Redesigning a minibinder against a BrnT family toxin

A phenylalanine flanked by an aspartate and a glutamate makes a striking landmark: an oily ring between two negative charges. It belongs to our target, a BrnT family toxin from Curvibacter, and the sequence here may cover just one domain of that protein.

The target sequence: MVELEYDLLKNEANIRDRGLSYEWVRQFDFESSLIWQDTRQHYSEARYIALGLIGSRAHVVVYAETDRGIRVISFRKANHREQRRYEQETQSRNG

The starting design, a helical minibinder of 89 residues: QEDELLDENGITFDSLERFMAFLRALLRGERSSGEAPKFPKSHYDRLVAILRRIASSDDPRLSENEEYRRFRRMAIGFLFFLERLRERQ

Computed backbone of the complex, before any changes:
């Protein structure tokens, strides 16, 4: 089984502040997402930023890869610019 | 029978790209119709086993291979997807 890991207190805060559970990342479409490495800091392990869909709405997941799956570092809805960027870039990639 | 690509007759996927294209088609079908594809349980187990092998990596030398890491990320996403389909069974 692929494991989804996260800090329980951060998840509780994300639910409280954003109405989003980190468990919803199980529905995130990694296959069709735009992904790049997060190089803003020297992390002890590589971190990635994914812009992709849950349903029809773009979301942003920051995560690290683990030997059993992924660890969610942050998770939020995409803003208006990010939603448009996703739509334009994935349509251009198909067309 | 249309499930030969799922190894019912001993036929296996001949490349990772064909395998991933098959999984993409499943995901697109489920999204457009809302109906989960029906497979025998042994086909789910086989798909999961292949994807877990791709997704499982503890070898640092492989983590430097961007093509492998891309396939691994896709495999992780598809394992979450297949887990959701399996739970609807």
């Amino acid at each position: 089984m692929v494991e989804l890991e996260y800090d329980l207190l951060k998840n509780e805060a994300n639910i409280r502040d954003r109405g989003l559970s980190y468990e919803w990342v199980r529905q995130f479409d990694f296959e069709s997402s735009l992904i790049w490495q997060d190089t803003r800091q020297h992390y002890s392990e590589a971190r990635y930023i994914a812009l992709g869909l849950i349903g029809s709405r773009a979301h942003v997941v920051v995560y690290a890869e683990t030997d059993r799956g992924i660890r969610v570092i942050s998770f939020r809805k995409a803003n208006h610019r990010e939603q448009r960027r996703y739509e334009q870039e994935t349509q251009s990639r198909n067309g | 029978q249309e499930d030969e690509l799922l190894d019912e007759n001993g036929i296996t996927f001949d490349s990772l790209e064909r395998f991933m294209a098959f999984l993409r088609a499943l995901l697109r079908g489920e999204r457009s119709s809302g109906e989960a594809p029906k497979f025998p349980k042994s086909h789910y187990d086989r798909l999961v086993a292949i994807l877990r092998r791709i997704a499982s990596s503890d070898d640092p030398r492989l983590s430097e291979n961007e093509e492998y890491r891309r396939f691994r990320r896709m495999a992780i996403g598809f394992l979450f997807f297949l887990e959701r389909l399996r739970e609807r069974q």

Every structure and every change in binding described here is a computational prediction, unconfirmed by measurement. Each trial makes substitutions in the running best binder. At first that is the starting design, which cannot be placed reliably on the target.

Trial 1 combines R24Y, on the binder's second helix, with F80L and E83N, on its fifth, and comes out behind in the prediction. Two charges disappear, and an aromatic ring is gained on one helix and lost on the other. Neither design docks convincingly, so no contacts explain the result.

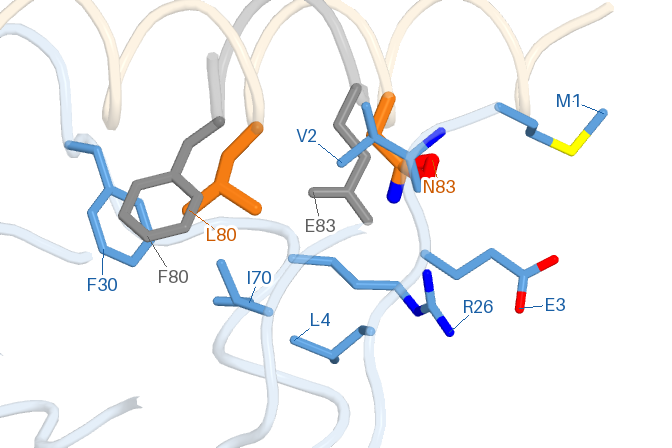
F80L and E83N near target Val2, Leu4, Arg26 and Ile70, with the old binder laid onto the new pose, old side chains gray, new ones orange and target residues blue. Only one of the repeated predictions is pictured each time, with dashes for its possible hydrogen bonds; the text goes by what most predictions agree on, which may be fewer bonds.

Trial 2 makes R31F, F78Q and E83N, and is predicted to weaken binding. The second helix trades a charge for a ring, while the fifth takes on two neutral amides. The binder's position remains unresolved.

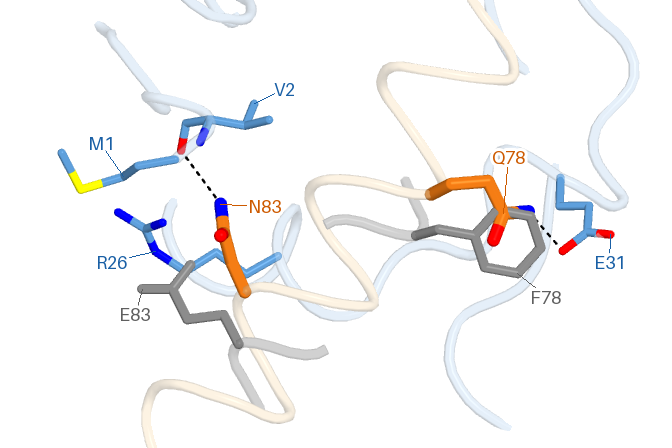
F78Q and E83N with target Met1, Val2, Arg26 and Glu31.

With R24I, R72Y and F78L in trial 3, predicted affinity is lower. Across the same two helices, two arginines become more hydrophobic residues and a phenylalanine shrinks, but no dependable interface appears.

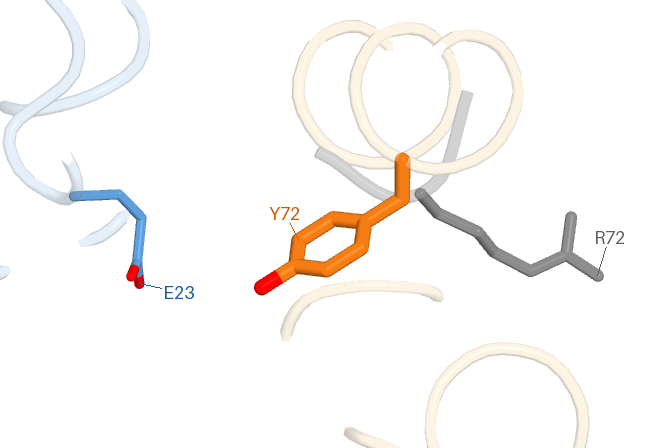
R72Y near target Glu23, with the old binder laid onto the new pose.

Trial 4 puts S57K in a loop and R72K and R84Y on the fifth helix, and is inferior by the score. Positive charge is redistributed and a ring added, again without a pose firm enough to interpret.

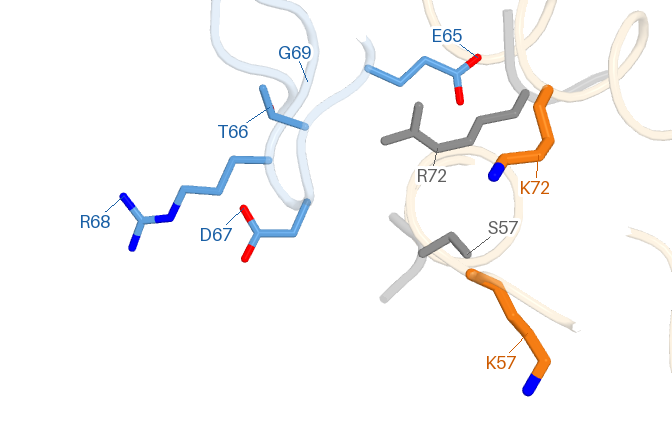
R72K and S57K with the target stretch from Glu65 to Gly69.

In trial 5, R24E and R31Y are predicted to diminish binding. They reverse one positive charge on the second helix and remove another. Docking stays uncertain, and the starting design remains the running best.

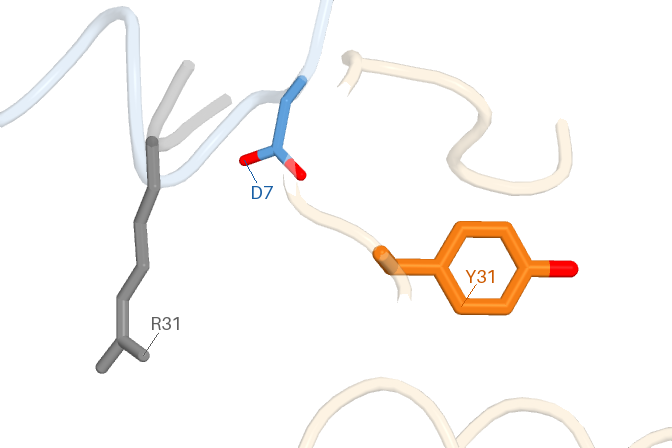
R31Y near target Asp7, with the old binder laid onto the new pose.

Trial 6 brings together L27R, R73H and R84Y, and comes out far ahead in the prediction. A definite interface now appears. On the binder's second helix, Arg27 forms a salt bridge with target Asp29, which leucine cannot do. On the fifth, His73 nestles against target Tyr48, Tyr63 and Glu65, hydrogen bonding to the latter two. A compact ring with polar nitrogens plausibly suits this aromatic, polar patch better than a long arginine. Binder Tyr84 has no consistent partner here. The credit cannot be divided among the substitutions, and all three enter the running best.

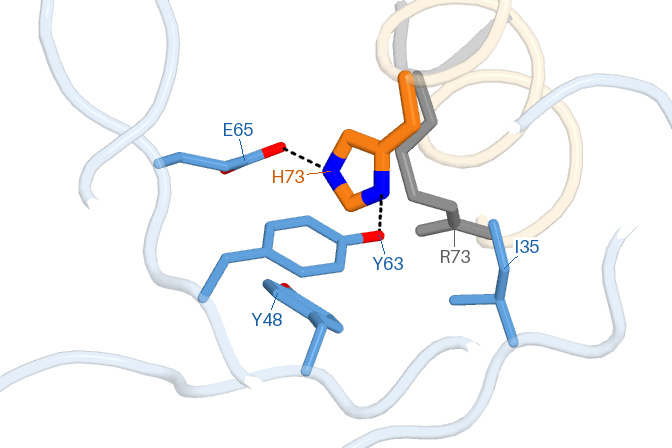
R73H among target Ile35, Tyr48, Tyr63 and Glu65.

Trial 7 tries R24I, R70V and H73Y, and predicted affinity is far lower. In the running best, binder Arg24 forms a salt bridge with target Glu31, and binder Arg70 hydrogen bonds to the backbone of target Ser33. Hydrocarbon side chains can do neither, and tyrosine may be too long for the space that binder His73 fills. The variant has no reliable placement, and any of these changes could be responsible.

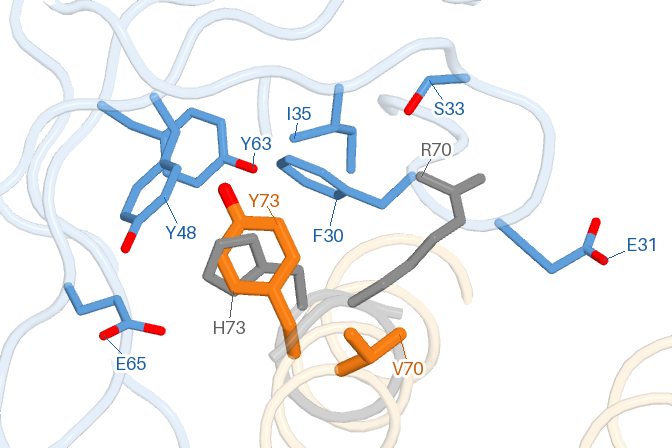
H73Y and R70V near target Ser33, Tyr48, Tyr63 and Glu65, with the variant laid onto the earlier pose.

Trial 8 makes F80L alone, and is predicted to strengthen binding. On the fifth helix, binder Phe80 lies against target Val2, Glu3, Leu4, Arg26 and Ile70. Leucine keeps all of these but Glu3, and may fit the largely aliphatic patch more comfortably than a broad ring. One turn along, binder Tyr84 now rests against target Gln27 and hydrogen bonds to it, although binder Arg31 loses its salt bridge with target Asp29. F80L is carried forward. It also appears in the losing combination of trial 1, a reminder that a substitution's companions and background matter.

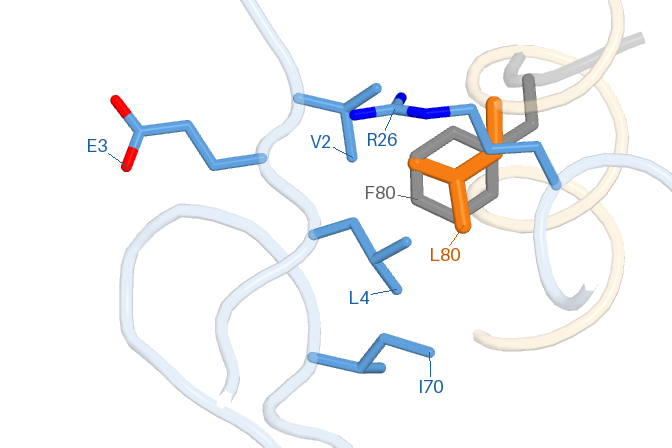
F80L with target Val2, Glu3, Leu4, Arg26 and Ile70.

Trial 9 changes the same position with L80Q, and is predicted to weaken binding sharply. The binder no longer settles into a clear pose. Glutamine is close to leucine in size, so the likely cause is polarity: an amide pressed against target Val2, Leu4 and Ile70 would give up water and find few hydrogen bonds in return.

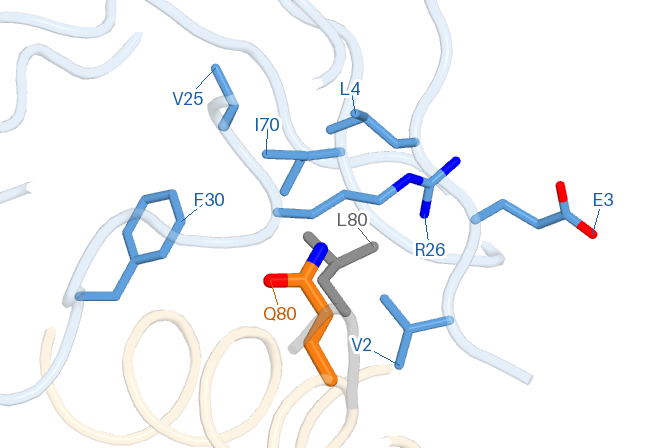
L80Q with target Val2, Leu4, Arg26, Phe30 and Ile70.

H73W and Y84R make up trial 10, which is far inferior by the score. Tryptophan may be too bulky to reproduce the histidine's hydrogen bonds to target Tyr63 and Glu65, while arginine replaces a ring that lies along target Arg26 and Gln27. With the variant's docking in doubt, the two effects cannot be separated.

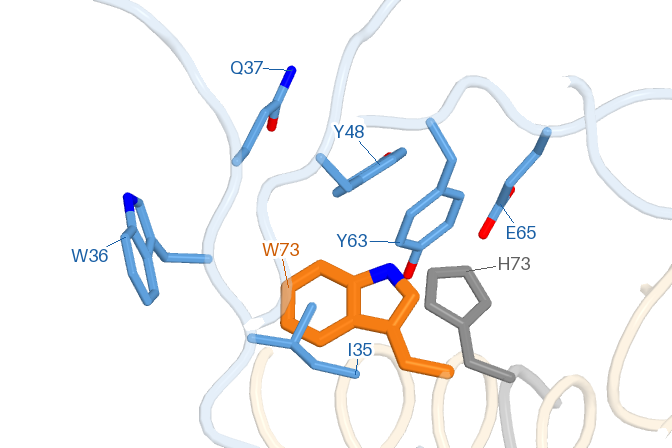
H73W among target Ile35, Trp36, Gln37, Tyr48, Tyr63 and Glu65.

Trial 11 pairs R27T with G77D and comes out far behind in the prediction. In the running best, binder Arg27 forms salt bridges with target Asp29 and Glu31, which neutral threonine cannot replace. Binder Gly77, on the fifth helix, just grazes target Arg26 and Phe30, where there may be little room for a charged side chain. No trustworthy pose survives.

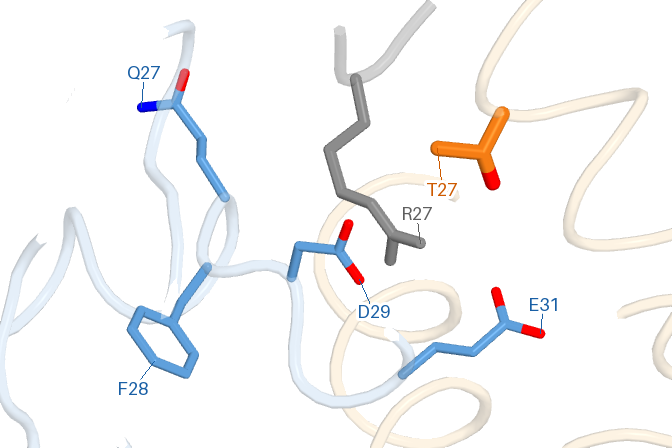
R27T near target Gln27, Phe28, Asp29 and Glu31, with the variant laid onto the earlier pose.

In trial 12, R24N, R72N and L80Q are predicted to diminish binding greatly. The asparagines remove the charges that binder Arg24 and Arg72 offer to target Glu31 and Glu65, respectively, and the pose becomes uncertain. Since L80Q alone causes a large predicted loss, this says little about either arginine.

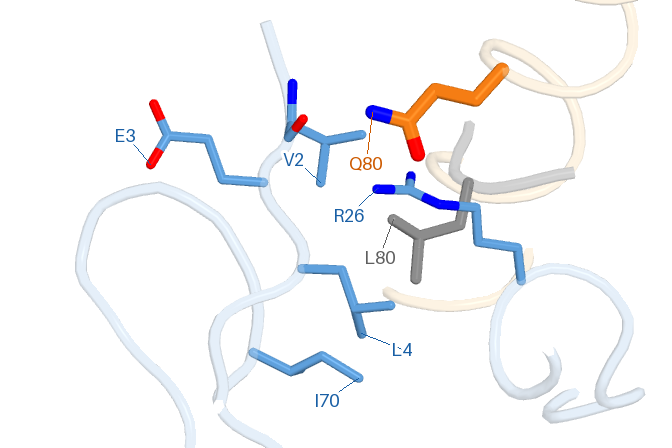
L80Q near target Val2, Leu4 and Ile70, with the variant laid onto the earlier pose.

Trial 13 makes the single substitution Y84Q, and predicted affinity is lower. Glutamine still touches target Gln27, but loses the tyrosine's hydrogen bond to it and its contact with target Arg26. The ring's breadth and the hydroxyl's reach both seem useful here.

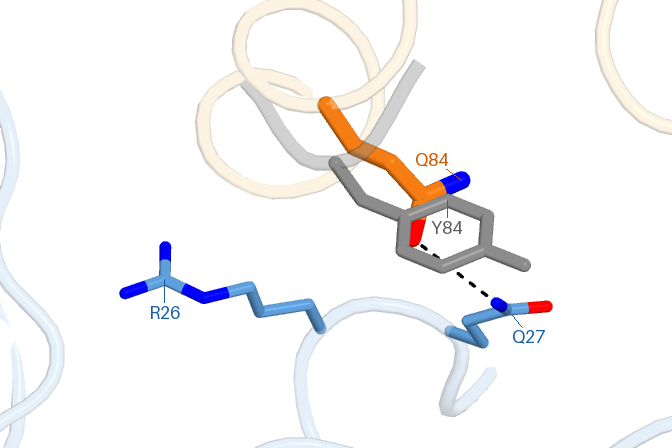
Y84Q beside target Arg26 and Gln27.

With L79G and L80E, trial 14 is far inferior by the score. Both leucines normally touch target Val2, and the variant cannot be docked with confidence. Glycine removes a side chain and tends to loosen a helix, while glutamate brings charge to the hydrophobic patch. The result agrees with L80Q, though either substitution could contribute.

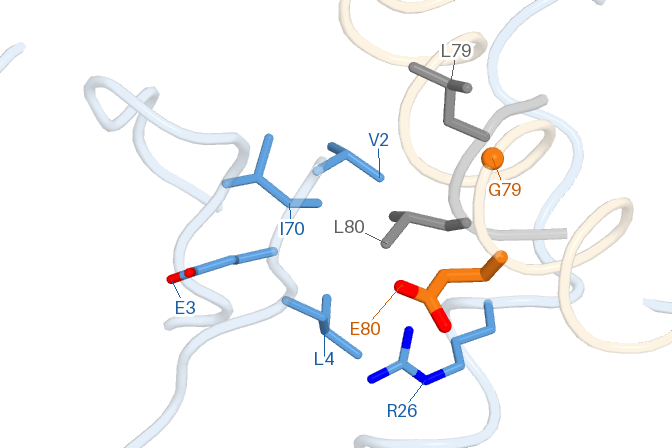
L80E and L79G near target Val2, Glu3, Leu4 and Ile70, with the variant laid onto the earlier pose.

Trial 15 combines R52L, L79Q and E83D, and comes out behind in the prediction. On the binder's third helix, Leu52 keeps the arginine's contact with target Met1 and adds target Val2. Binder Gln79 still meets that valine, though with a polar side chain, and the shorter binder Asp83 no longer brushes target Met1. These small shifts do not clearly explain the loss.

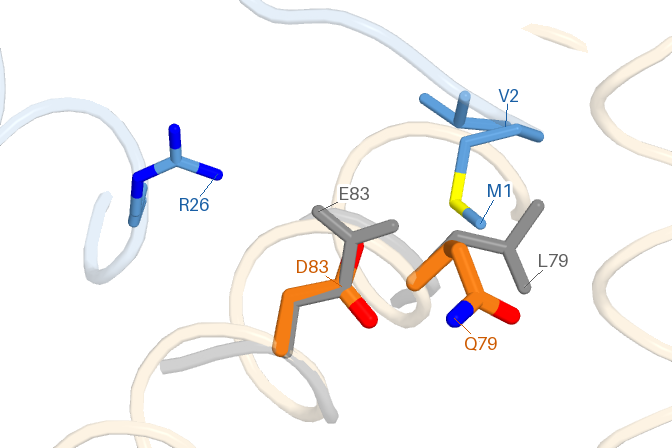
E83D and L79Q with target Met1, Val2 and Arg26.

Trial 16 places M74L, L79N and F81Y on the fifth helix, and is predicted to weaken binding severely. Beforehand, binder Met74 leans on target Glu31, binder Leu79 covers target Val2, and binder Phe81 shares a backbone hydrogen bond with target Arg26. Tyrosine could in principle keep that bond, but altered shape or added polarity may disturb the packing. The variant offers no firm pose to check.

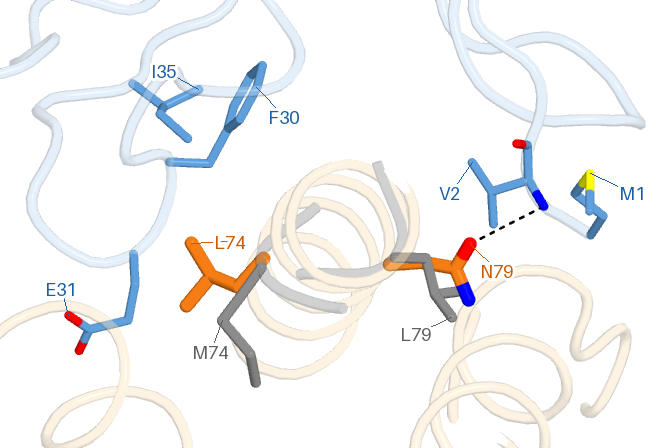
M74L and L79N with target Met1, Val2, Phe30, Glu31 and Ile35.

Trial 17 pairs G29I with R70H, and is predicted to boost binding greatly. Binder Arg70 hydrogen bonds to the backbone of target Ser33, but also sits near the positive charge of target Arg93. Histidine gives up the bond, probably eases that repulsion, and lies against target Ile35. Binder Ile29 makes no lasting contact with the target, though replacing glycine may steady the second helix.

That helix's contacts change too. Binder Leu23 now meets target Glu31. Binder Arg24 exchanges its salt bridge with that glutamate for a hydrogen bond to its backbone, and also touches target Ser32. Binder Arg27 loses its salt bridge with target Asp29. Neither substitution is tested alone, and both join the running best.

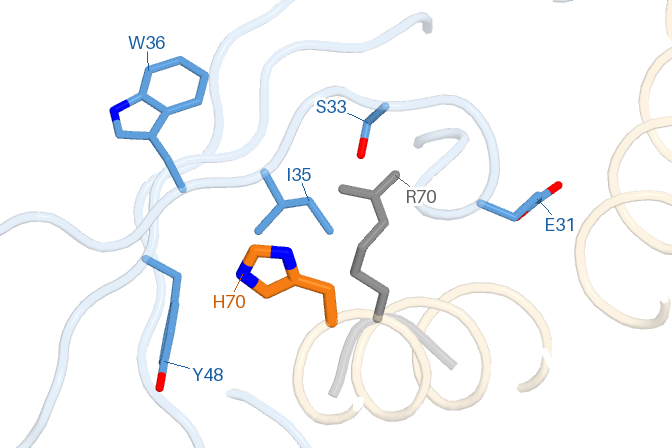
R70H among target Glu31, Ser33, Ile35, Trp36 and Tyr48.

With R72L, M74I and I76V in trial 18, predicted affinity is much lower. Binder position 72 loses its salt bridge with target Glu65, position 74 no longer reaches target Phe30 and Ile35, and position 76 keeps target Gly69 and Ile70 but loses Val2. The second helix reverts to its earlier salt bridges, and binder Arg69 picks up target Glu65. Those charge pairs apparently fail to make up for the lost packing, although no single substitution can be blamed.

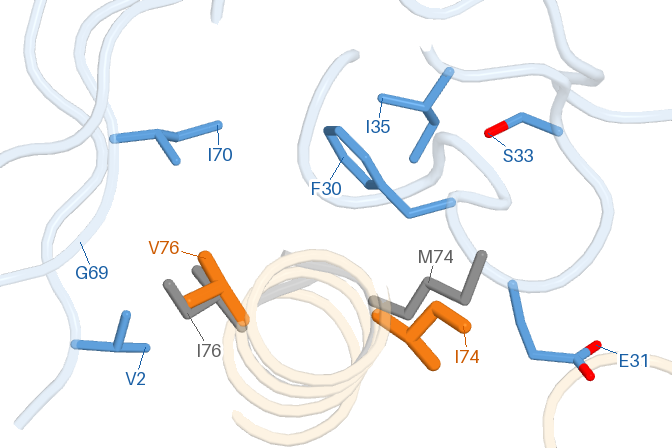
M74I and I76V with target Val2, Phe30, Glu31, Ile35, Gly69 and Ile70.

Trial 19 makes M20F on the second helix, and comes out far behind in the prediction. Binder Met20 has no regular contact with the target, yet the variant loses its defined pose. Interface contacts do not explain this, but a rigid ring might disrupt the binder's own packing.

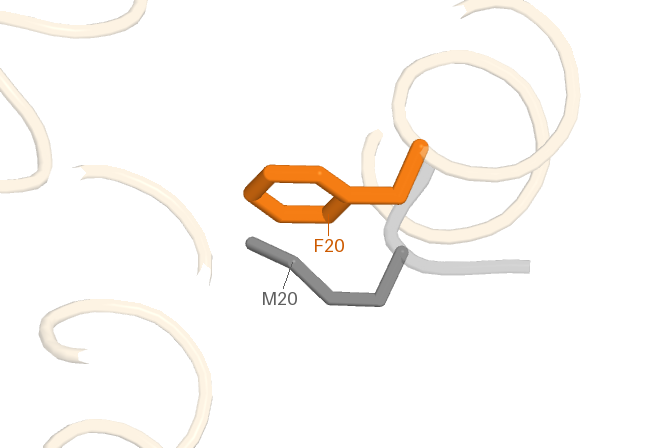
M20F, with no target residue close enough to be drawn.

The overall best is the design from trial 17, carrying L27R, G29I, R70H, R73H, F80L and R84Y. It comes out far ahead of the start in the prediction, with a confidently modelled interface.

Its sequence: QEDELLDENGITFDSLERFMAFLRALRRIERSSGEAPKFPKSHYDRLVAILRRIASSDDPRLSENEEYRHFRHMAIGFLLFLEYLRERQ

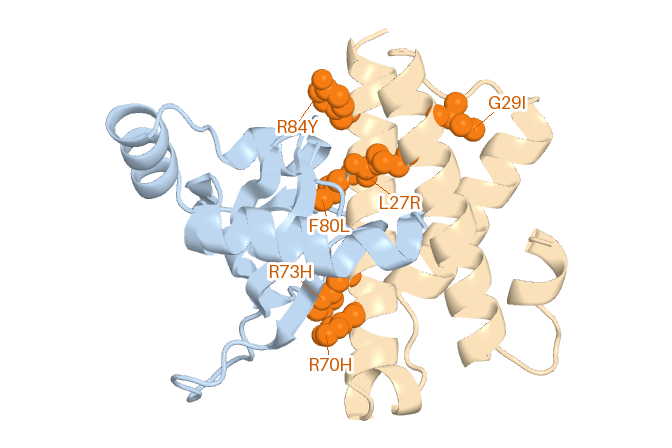
The whole final complex, with the target pale blue, the binder pale orange and side chains that differ from the start as orange spheres.

For this target, the predictions favor an interface carried by two binder helices. Along the fifth, they favor leucine at position 80 against target Val2, Leu4 and Ile70, supported by binder Ile76 and Leu79, and a long, flexible methionine at 74 reaching target Phe30 and Ile35. Rings complete this face: histidine at 70 against target Ile35, histidine at 73 bonding to target Tyr63 and Glu65, and tyrosine at 84 along target Arg26 and Gln27. Binder Arg72 supplies a positive partner for target Glu65. On the second helix, Leu23 and the arginines at 24, 27 and 31 engage the acidic region around target Asp29 and Glu31, through packing and hydrogen bonds to the backbone as well as charge.

The clearest predicted warnings come from single substitutions: avoid polar glutamine at binder position 80, keep tyrosine over glutamine at 84, and avoid phenylalanine at 20. More tentatively, the combined substitutions argue against larger side chains at 73, branched ones at 74, charge at 77, polar residues or glycine at 79, and removing the arginines that face the target's acids.